**Nanobody Recognition of a Peptidyl-Prolyl Cis-Trans Isomerase**

The target is a peptidyl-prolyl cis-trans isomerase, possibly one domain of it, and the binder is a nanobody; residues are numbered sequentially along each chain shown.

Target sequence: MITLHTNHGDITLELNHELAPITAENFVQYCKDGFYDNTLFHRVIDGFMIQGGGMTSGLREKPTRATIQNEANNGLSNAVGTIAMARTMEPHSASSQFFININNNTFLDFKSEDMNGWGYCVFGKVTEGMDVVNKIKGVSTGSMGMHQDVPLEEVIITGTTIAE

Starting nanobody: QVQLQESGGGLVQAGGSLRLSCAASAAIFSFDIMGWYRQAPGKERAAAAAASPNGQTYAADSVKGRFTISRDNAKNTVYLQMNSLKPEDTAVYYCAAIDLRRSGPAYWGQGTQVTVSS

A model of the two together, with the target as the first chain:
Amino acid sequence: MITLHTNHGDITLELNHELAPITAENFVQYCKDGFYDNTLFHRVIDGFMIQGGGMTSGLREKPTRATIQNEANNGLSNAVGTIAMARTMEPHSASSQFFININNNTFLDFKSEDMNGWGYCVFGKVTEGMDVVNKIKGVSTGSMGMHQDVPLEEVIITGTTIAE
Amino acid sequence: QVQLQESGGGLVQAGGSLRLSCAASAAIFSFDIMGWYRQAPGKERAAAAAASPNGQTYAADSVKGRFTISRDNAKNTVYLQMNSLKPEDTAVYYCAAIDLRRSGPAYWGQGTQVTVSS
Repeated sequence: MITLHTNHGDITLELNHELAPITAENFVQYCKDGFYDNTLFHRVIDGFMIQGGGMTSGLREKPTRATIQNEANNGLSNAVGTIAMARTMEPHSASSQFFININNNTFLDFKSEDMNGWGYCVFGKVTEGMDVVNKIKGVSTGSMGMHQDVPLEEVIITGTTIAE
Repeated sequence: QVQLQESGGGLVQAGGSLRLSCAASAAIFSFDIMGWYRQAPGKERAAAAAASPNGQTYAADSVKGRFTISRDNAKNTVYLQMNSLKPEDTAVYYCAAIDLRRSGPAYWGQGTQVTVSS
């Protein structure tokens, strides 16, 4: 169980170590490192998802660990309340950034092992704090430089807790 | 600034058809997801259909077999052909361009109203 502490409240996650073992361990390692401390939910799209875990105040990117293989072919769906890895256009390029689905985004699911079919790896779900996620999805957003859908008042992950 | 422009909405009788269009700038037309979302009054926005740059498509179960998304690369335009429309399809339909593969931006059109009368 991992809790994201935010300035809007706590979000508690259950990770799927069975179906997404590499992805779940990668996320736990970032939490152990304190990597997510003072990172933002920097991209908030009501009706779609909230995304964070890579940028600090002023949209400054943090250097990450090595990328991981995409485990999206695990049968998990981008259903509401699930957490999944963001990545580049390369299927096997996720590192620290993640998003929480606030709708059933099944068009993001694995379809085939090609550039356009890999989809986005679900590796867990929110078990407590969907009310916090629902607050965050509704914040006012705007542009900051080249970035769109940026919360006008920063939504900050102040820390993480790993339950033993 | 608007980078996507929807058109083709309107009032239609149940069982009818409409074709929505979304014109995009060339800069965002190649995003890994071009799609249509819809939002009925008091409901959350939900995905209806999506297309990849290579023409691979997806449709939500609620519209599968009735809605078809297509792309015209020469015009930087995506279309949503909506057939066998039902009153529950009444919503504002938004074109979206999403570069989630790059952890990058999403752009949304201003929306076009589709109203299906019984």

Nothing here was measured in the laboratory: the structures and the effects on binding are all computed predictions.

1. The first mutant carries A106V, in CDR3 of the starting nanobody. It underperforms in silico, so the starting sequence remains the working design. Neither version gives a complex that can be modelled with confidence, so no contact can be compared. Valine is bulkier than alanine and equally nonpolar, but the models do not show why that should matter here.

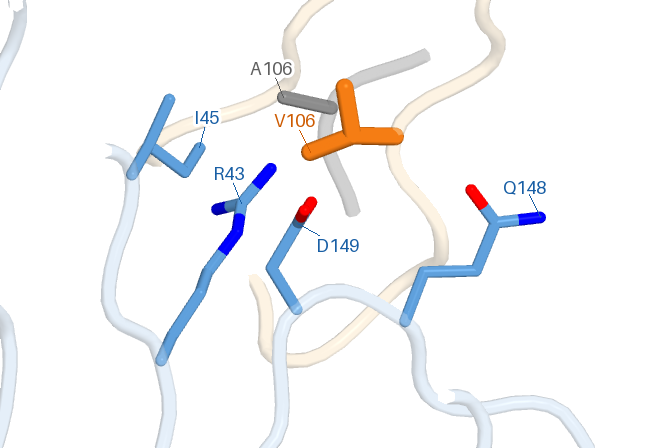
Close-up of A106V, with the old side chain in gray, the new one in orange and the target's Arg43, Ile45, Gln148 and Asp149 in blue. Dashes in these pictures mark polar contacts in a single prediction; the description keeps to bonds found in a majority of the models.

2. The next mutant is Y58Q/D99S/A106S, one change in CDR2 and two in CDR3. It outperforms the start in silico and becomes the working design. A confident complex now appears. The Gln58 side chain hydrogen-bonds to the backbone of the target's Asn104, Thr106 and Phe107 and to the Thr106 side chain, while also packing against Phe107. Ser99 reaches Arg43 through its backbone, and Ser106 hydrogen-bonds to Asp149. Polar side chains probably suit these sites, but the three changes cannot be ranked against one another.

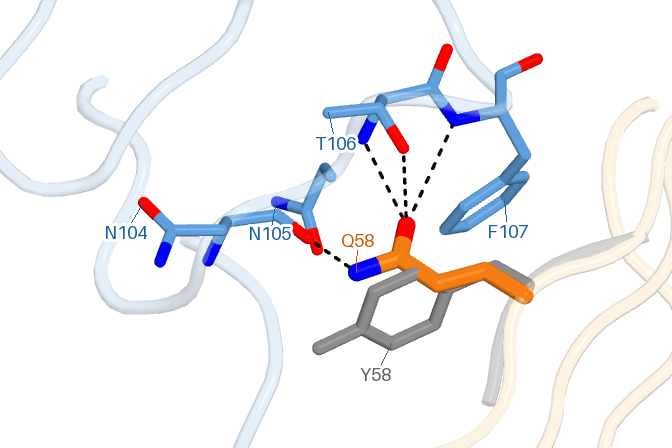
Close-up of Y58Q, with the earlier binder laid onto the mutant's pose, beside the target's Asn104, Asn105, Thr106 and Phe107.

3. S52M/I98P/R102I changes one CDR2 and two CDR3 residues. The modelled interface deteriorates severely, and the working design stands. In that design, Ser52 only grazes the target's Phe107, Ile98 packs against Ile45 and Phe48, and Arg102 forms a salt bridge with Glu61, pairs backbone to backbone with Arg87 and lies against Arg87 and Gln97. The mutant yields no reliable complex. Isoleucine cannot form the salt bridge, but whether that loss or another change is to blame stays open.

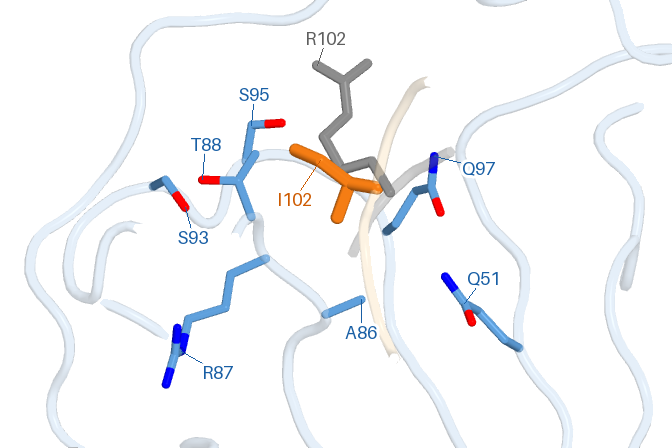
Close-up of R102I near the target's Gln51, Glu61-facing strand residues Ala86, Arg87 and Thr88, and Ser93, Ser95 and Gln97.

4. P53I/N54G/P105R alters two neighbors in CDR2 and one residue in CDR3. The modelled interface improves, and the mutant becomes the working design. Ile53 keeps proline's packing against the target's Asn116. Asn54 had hydrogen-bonded to the Asn116 backbone through its side chain; Gly54 instead uses its own backbone to reach Lys111. Arg105 keeps the backbone hydrogen bond to Arg43 that Pro105 made. Elsewhere, Ser52 now packs against Phe107, and Leu100 pairs backbone to backbone with Arg87. These gains belong to the trio, not to any one member.

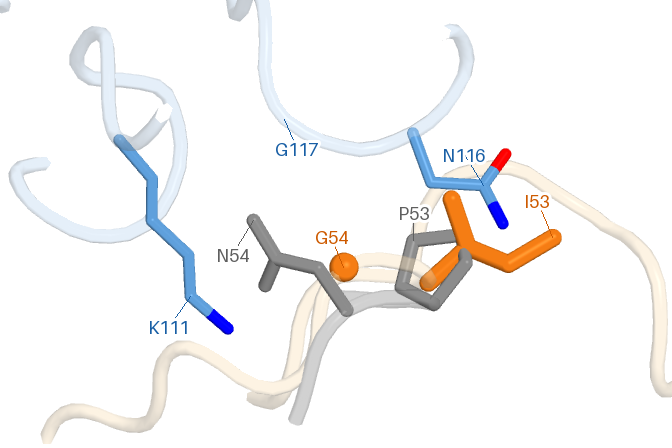
Close-up of P53I and N54G beside the target's Lys111, Asn116 and Gly117.

5. S99R/S103I/S106R falls entirely within CDR3. It underperforms by a wide margin in silico, leaving the working design in place. Before the changes, Ser99 contacts the target's Arg43 through its backbone, Ser103 lightly touches Met55, and Ser106 bonds to Asp149 with its side chain and to Gln148 with its backbone. Afterward the complex is no longer modelled with confidence. One likely contributor is Arg99, which would bring a positive charge toward the positively charged Arg43.

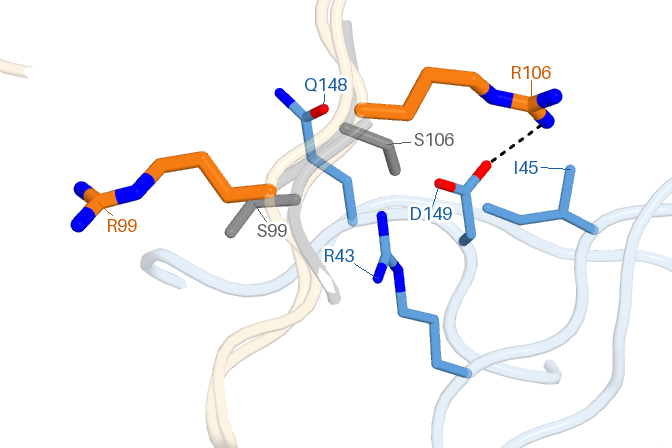
Close-up of S99R and S106R near the target's Arg43, Ile45, Gln148 and Asp149.

6. D32N is a single change in CDR1. The modelled interface deteriorates, and the working design is kept. Asp32 hydrogen-bonds to the target's Tyr120; Asn32 holds no steady contact. Nearby, the binder's Ile53 gains packing against Met89 while Ile33 loses its packing against Phe48. The change removes a negative charge at nearly constant size, but the contacts alone do not settle which of these shifts matters.

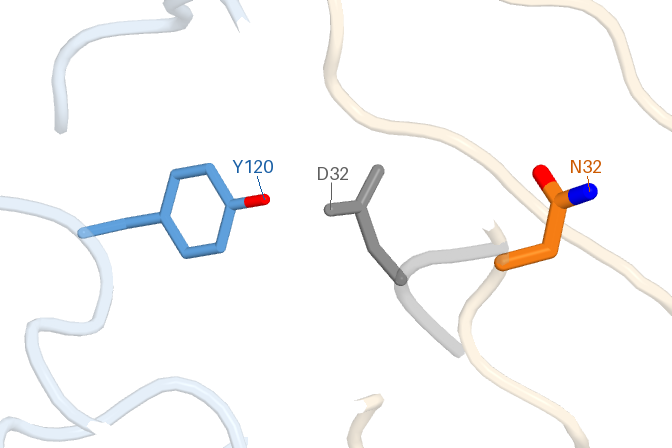
Close-up of D32N beside the target's Tyr120.

7. L100I/G104A/R105W makes three changes in CDR3. This mutant underperforms in silico, and the working design carries on. Leu100 sits among the target's Phe48, Met49, Phe99, Leu108 and Tyr120; Ile100 keeps most of that packing and adds Ala86, but loses Met49 and the backbone pairing with Arg87. Ala104 packs against Arg43, which Gly104 only brushed, and Trp105 retains the backbone bond to Arg43. Arg102 also loses its backbone pairing with Arg87 and its packing on Gln97. The lost hydrogen bonds may outweigh the added packing.

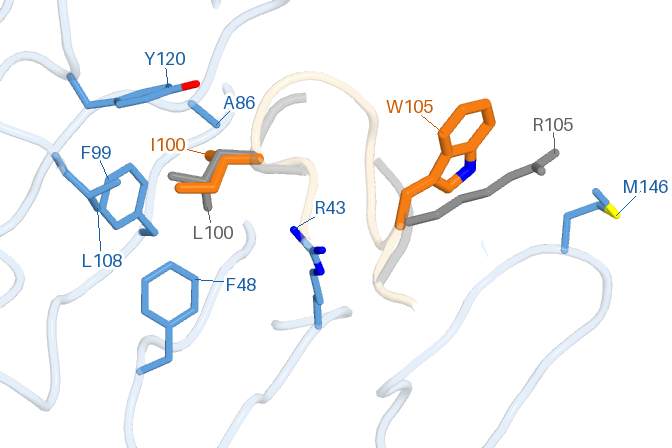
Close-up of L100I and R105W among the target's Arg43, Phe48, Ala86, Phe99, Leu108, Tyr120 and Met146.

8. I98Y/S99G/S103D again stays within CDR3. The modelled interface deteriorates, so nothing is carried forward. Tyr98 still packs against the target's Phe48 but gives up Ile45, which the binder's Tyr37 partly covers instead. Gly99 preserves the backbone bond to Arg43, and both Asp103 and Gly104 gain backbone bonds, to His147 and Arg43. Against this, Arg101 leaves Thr88 and Arg102 loses its backbone pairing with Arg87. Tyrosine, larger and more polar than isoleucine, may be a poorer match for the greasy surface at position 98.

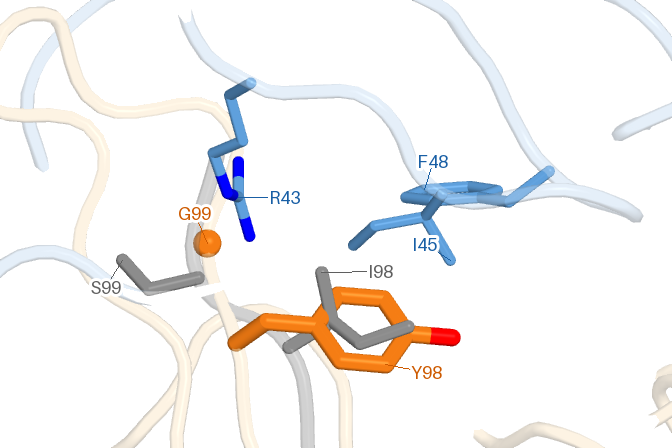
Close-up of I98Y and S99G beside the target's Arg43, Ile45 and Phe48.

9. I33S/S52I/L100W touches all three CDRs. In silico it underperforms badly, and the working design is unchanged. Ile33 had packed against the target's Phe48, Phe107 and Leu108, Ser52 against Phe107, and Leu100 within its hydrophobic cluster while pairing with the Arg87 backbone. None of this survives in a confident model. Ser33 supplies less nonpolar surface and Trp100 far more bulk, so either could plausibly disturb the fit.

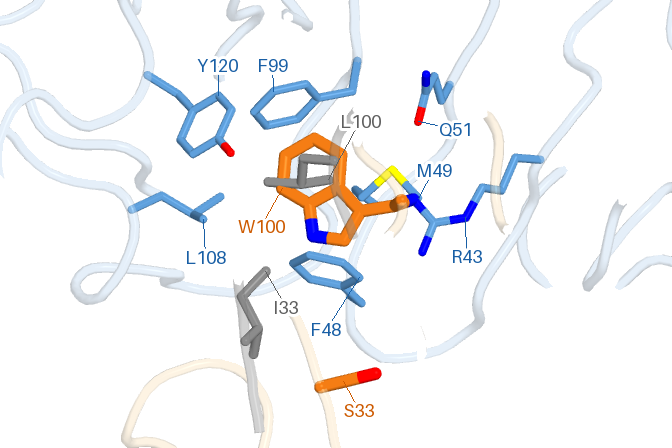
Close-up of I33S and L100W near the target's Arg43, Phe48, Met49, Gln51, Phe99, Leu108 and Tyr120.

10. D32Y/S52F/I98V also spans the three CDRs. The modelled interface deteriorates sharply, and the working design remains. Lost with the confident complex are Asp32's hydrogen bond to the target's Tyr120, Ser52's packing on Phe107, and Ile98's contacts with Ile45 and Phe48. Two small or modest side chains become large aromatic rings, which may crowd the surface; the separate effect of the milder I98V cannot be read here.

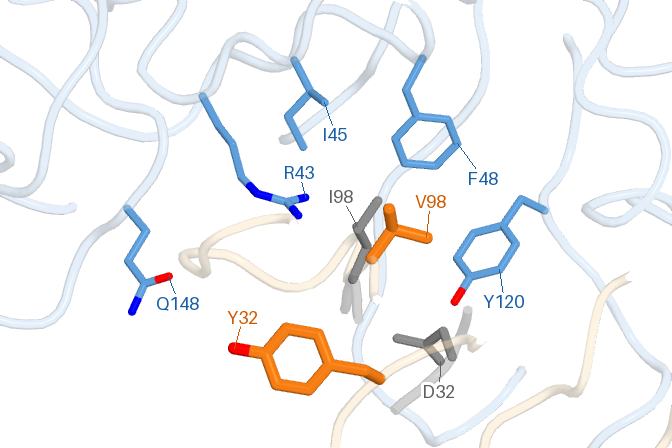
Close-up of D32Y and I98V near the target's Arg43, Ile45, Phe48, Tyr120 and Gln148.

11. Q56N/R101S/R102P combines one CDR2 change with two in CDR3. It outperforms its predecessor in silico and becomes the working design. Asn56 keeps glutamine's packing on the target's Phe107 and Lys111 and adds a side-chain hydrogen bond to the Asp109 backbone. Ser101 gives up packing on Thr88 and Met89, but its backbone bonds to Gln51 and pairs with Arg87. Pro102 loses the Arg87 pairing and a bond to Ser95, yet still packs on Arg87 and Gln97 and keeps its backbone bond to Gln97. Removing two positive charges near Arg87 may help.

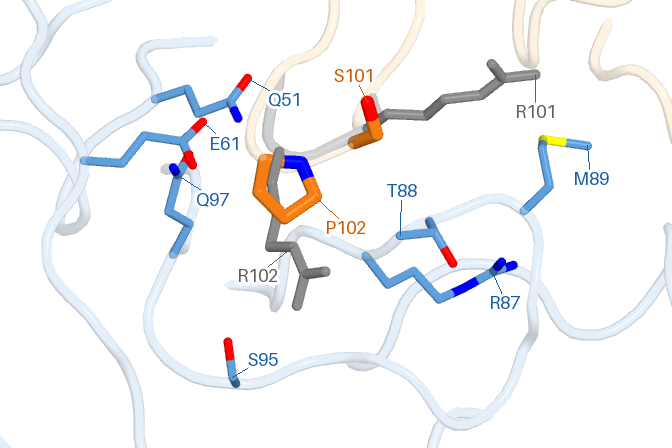
Close-up of R101S and R102P near the target's Gln51, Glu61, Arg87, Thr88, Met89, Ser95 and Gln97.

12. G54S/I98V/G104Y changes one CDR2 and two CDR3 residues. It underperforms heavily in silico, and the working design stays. Yet most contacts persist: Ser54 keeps its backbone bond to the target's Lys111 and packs on it, Val98 still covers Ile45 and Phe48, and Ser52 gains a bond to the Phe107 backbone. Tyr104 only skims Arg43. The losses, Tyr37 from Gly47 and Ser101's backbone bond to Gln51, seem too small to explain the size of the drop.

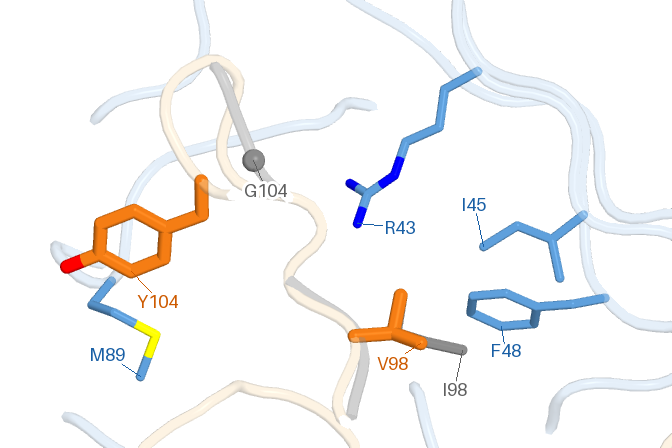
Close-up of I98V and G104Y near the target's Arg43, Ile45, Phe48 and Met89.

13. A50S/N56E/S101K puts two changes in CDR2 and one in CDR3. The modelled interface deteriorates, leaving the working design as it was. Ser50 packs on the target's Phe107 just as Ala50 did. Glu56 exchanges the bond to the Asp109 backbone for a salt bridge with Lys111. Lys101 keeps the backbone bond to Gln51 and packs on Thr88 and Met89, but loses the pairing with Arg87. Returning a positive charge to the neighborhood of Arg87 may be part of the cost.

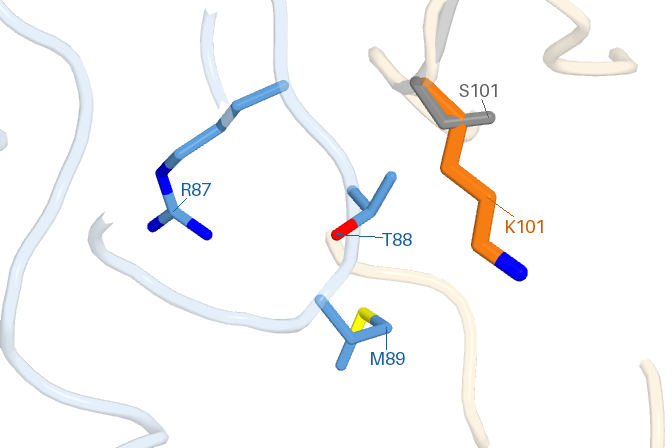
Close-up of S101K beside the target's Arg87, Thr88 and Met89.

14. G55F/L100G/P102R pairs a CDR2 change with two in CDR3. The modelled interface deteriorates greatly, and the working design is retained. Gly55 barely meets the target's Lys111, whereas Leu100 fills the cluster of Phe48, Met49, Phe99, Leu108 and Tyr120, and Pro102 lies on Arg87, Thr88 and Gln97. No dependable complex remains. Glycine at 100 has no side chain to offer that hydrophobic cluster, a likely though unisolated cause.

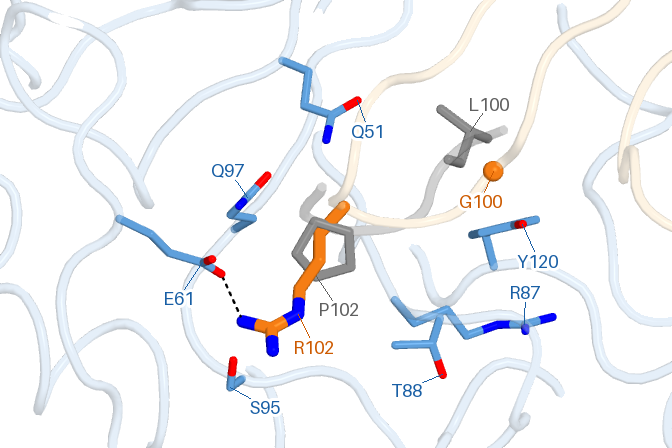
Close-up of L100G and P102R near the target's Gln51, Glu61, Arg87, Thr88, Ser95, Gln97 and Tyr120.

15. S101L/G104N/Y107R lies wholly in CDR3. It underperforms by a large margin in silico, and the working design holds. Leu101 packs on the target's Thr88 and Met89 but loses both backbone bonds, to Gln51 and Arg87. Asn104 gains contacts with His42, Arg43, His147 and the Gln148 backbone, and Arg107 grazes Gln148. Meanwhile Pro102 leaves Gln97 and Arg105 leaves Met146. The lost backbone bonds may count for more than the new side-chain contacts.

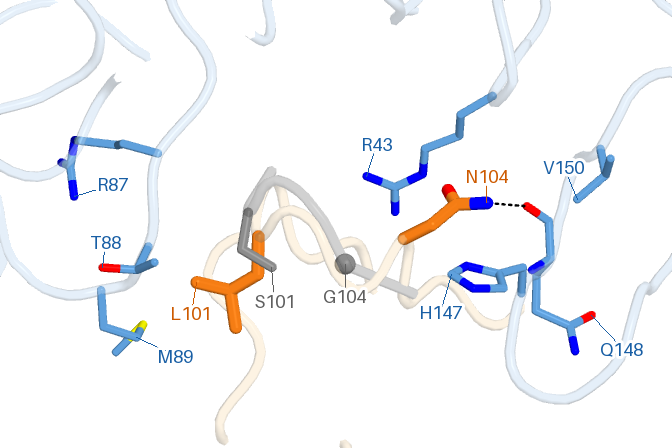
Close-up of S101L and G104N near the target's Arg43, Arg87, Thr88, Met89, His147, Gln148 and Val150.

16. D32S is a lone change in CDR1. The modelled interface improves, and this mutant becomes the working design. The gain comes despite a loss: Asp32 hydrogen-bonds to and packs on the target's Tyr120, while Ser32 makes no steady contact. Elsewhere, Phe31 gains packing on Met89 and Ser106 a bond to Arg43, as Ile33 and Tyr37 leave Phe48 and Gln58 leaves the side of Thr106. Asn32 lost the Tyr120 bond too, without improving, so neither that bond nor the charge explains the result; serine's smaller size is one possibility.

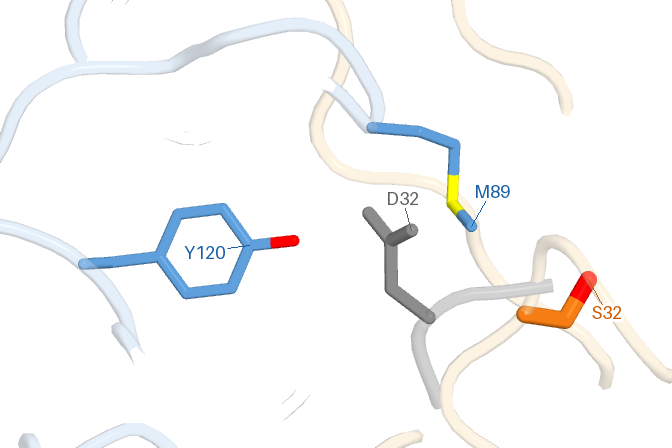
Close-up of D32S beside the target's Met89 and Tyr120.

17. S106L is a single change in CDR3. In silico it underperforms severely, and the working design stays put. Ser106 hydrogen-bonds to the target's Arg43 and Asp149; Leu106 packs on Ile45 and Asp149 but can form neither bond. Ile98 also leaves Ile45, and Arg105 leaves Met146. Because nothing else was changed, the drop belongs to this substitution, probably because a nonpolar side chain is poorly matched to two charged residues.

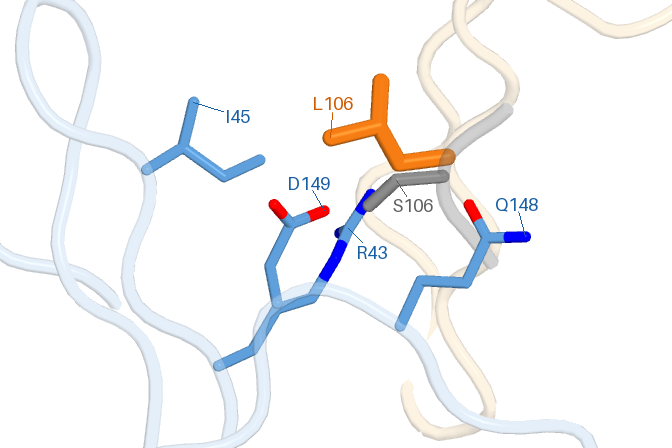
Close-up of S106L near the target's Arg43, Ile45, Gln148 and Asp149.

18. Q58I/L100Y/S106Q joins one CDR2 change to two in CDR3. The modelled interface deteriorates drastically, and the working design is not replaced. Gln58 had bonded to the backbone of the target's Asn104, Thr106 and Phe107, Leu100 had filled its hydrophobic cluster, and Ser106 had bonded to Arg43 and Asp149. The confident complex disappears. Isoleucine cannot replace glutamine's side-chain hydrogen bonds, a plausible contributor among three.

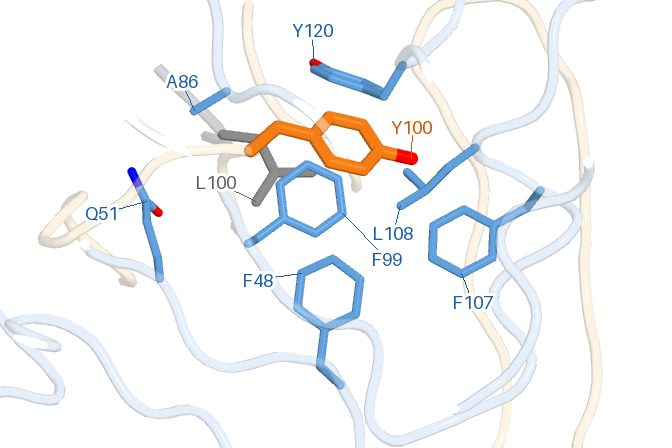
Close-up of L100Y, with the mutant laid onto the earlier design's pose, near the target's Phe48, Gln51, Ala86, Phe99, Phe107, Leu108 and Tyr120.

The best design overall is the D32S mutant, which also carries Y58Q, D99S, A106S, P53I, N54G, P105R, Q56N, R101S and R102P. It is predicted to be far better than the start, with a confidently modelled interface.

Best design: QVQLQESGGGLVQAGGSLRLSCAASAAIFSFSIMGWYRQAPGKERAAAAAASIGGNTQAADSVKGRFTISRDNAKNTVYLQMNSLKPEDTAVYYCAAISLSPSGRSYWGQGTQVTVSS

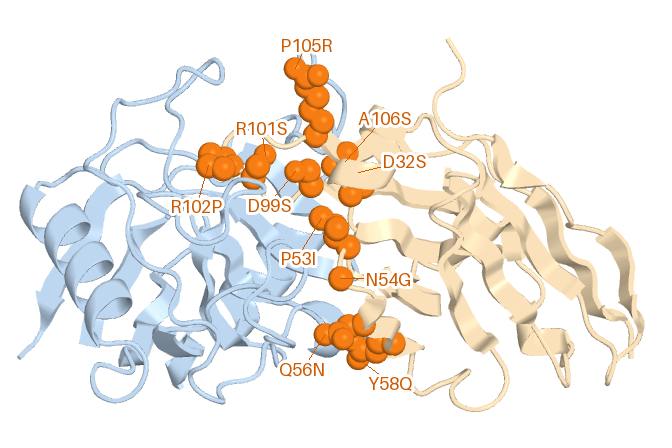
The whole complex, with the target in pale blue, the binder in pale orange and the side chains that differ from the start shown as orange spheres.

The predictions favor a binder that sets a hydrophobic center within a polar rim. At the center, Leu100 meets the target's Phe48, Met49, Phe99, Leu108 and Tyr120, with Ile98 on Ile45 and Phe48, and Ile33 on Phe107 and Leu108. Every replacement tried at these positions sits in a losing mutant, though always alongside other changes, so the preference for medium-sized aliphatic side chains is suggestive.

Around Phe107, the models favor polar side chains that reach the target's backbone: Gln58 and Asn56, with small Ser52 packing between them in function. Larger nonpolar residues at 52 appear only in losing combinations.

Near Arg43 and Asp149, a small polar residue at 106 is the best-supported choice, since leucine fails there by itself. Ser99 serves through its backbone, and arginine there looks unwise. Beside Arg87, Ser101 and Pro102 are favored over added positive charge, again on combined evidence. At 32, serine is favored over aspartate and asparagine in single changes, for reasons the contacts leave unclear.

Above all, new contacts are not a reliable sign of progress: several mutants gain them and still rank lower. The predictions favor keeping the hydrophobic center and the backbone hydrogen bonds intact, and avoiding bulk, or charge that matches the target's own, where the fit is already close.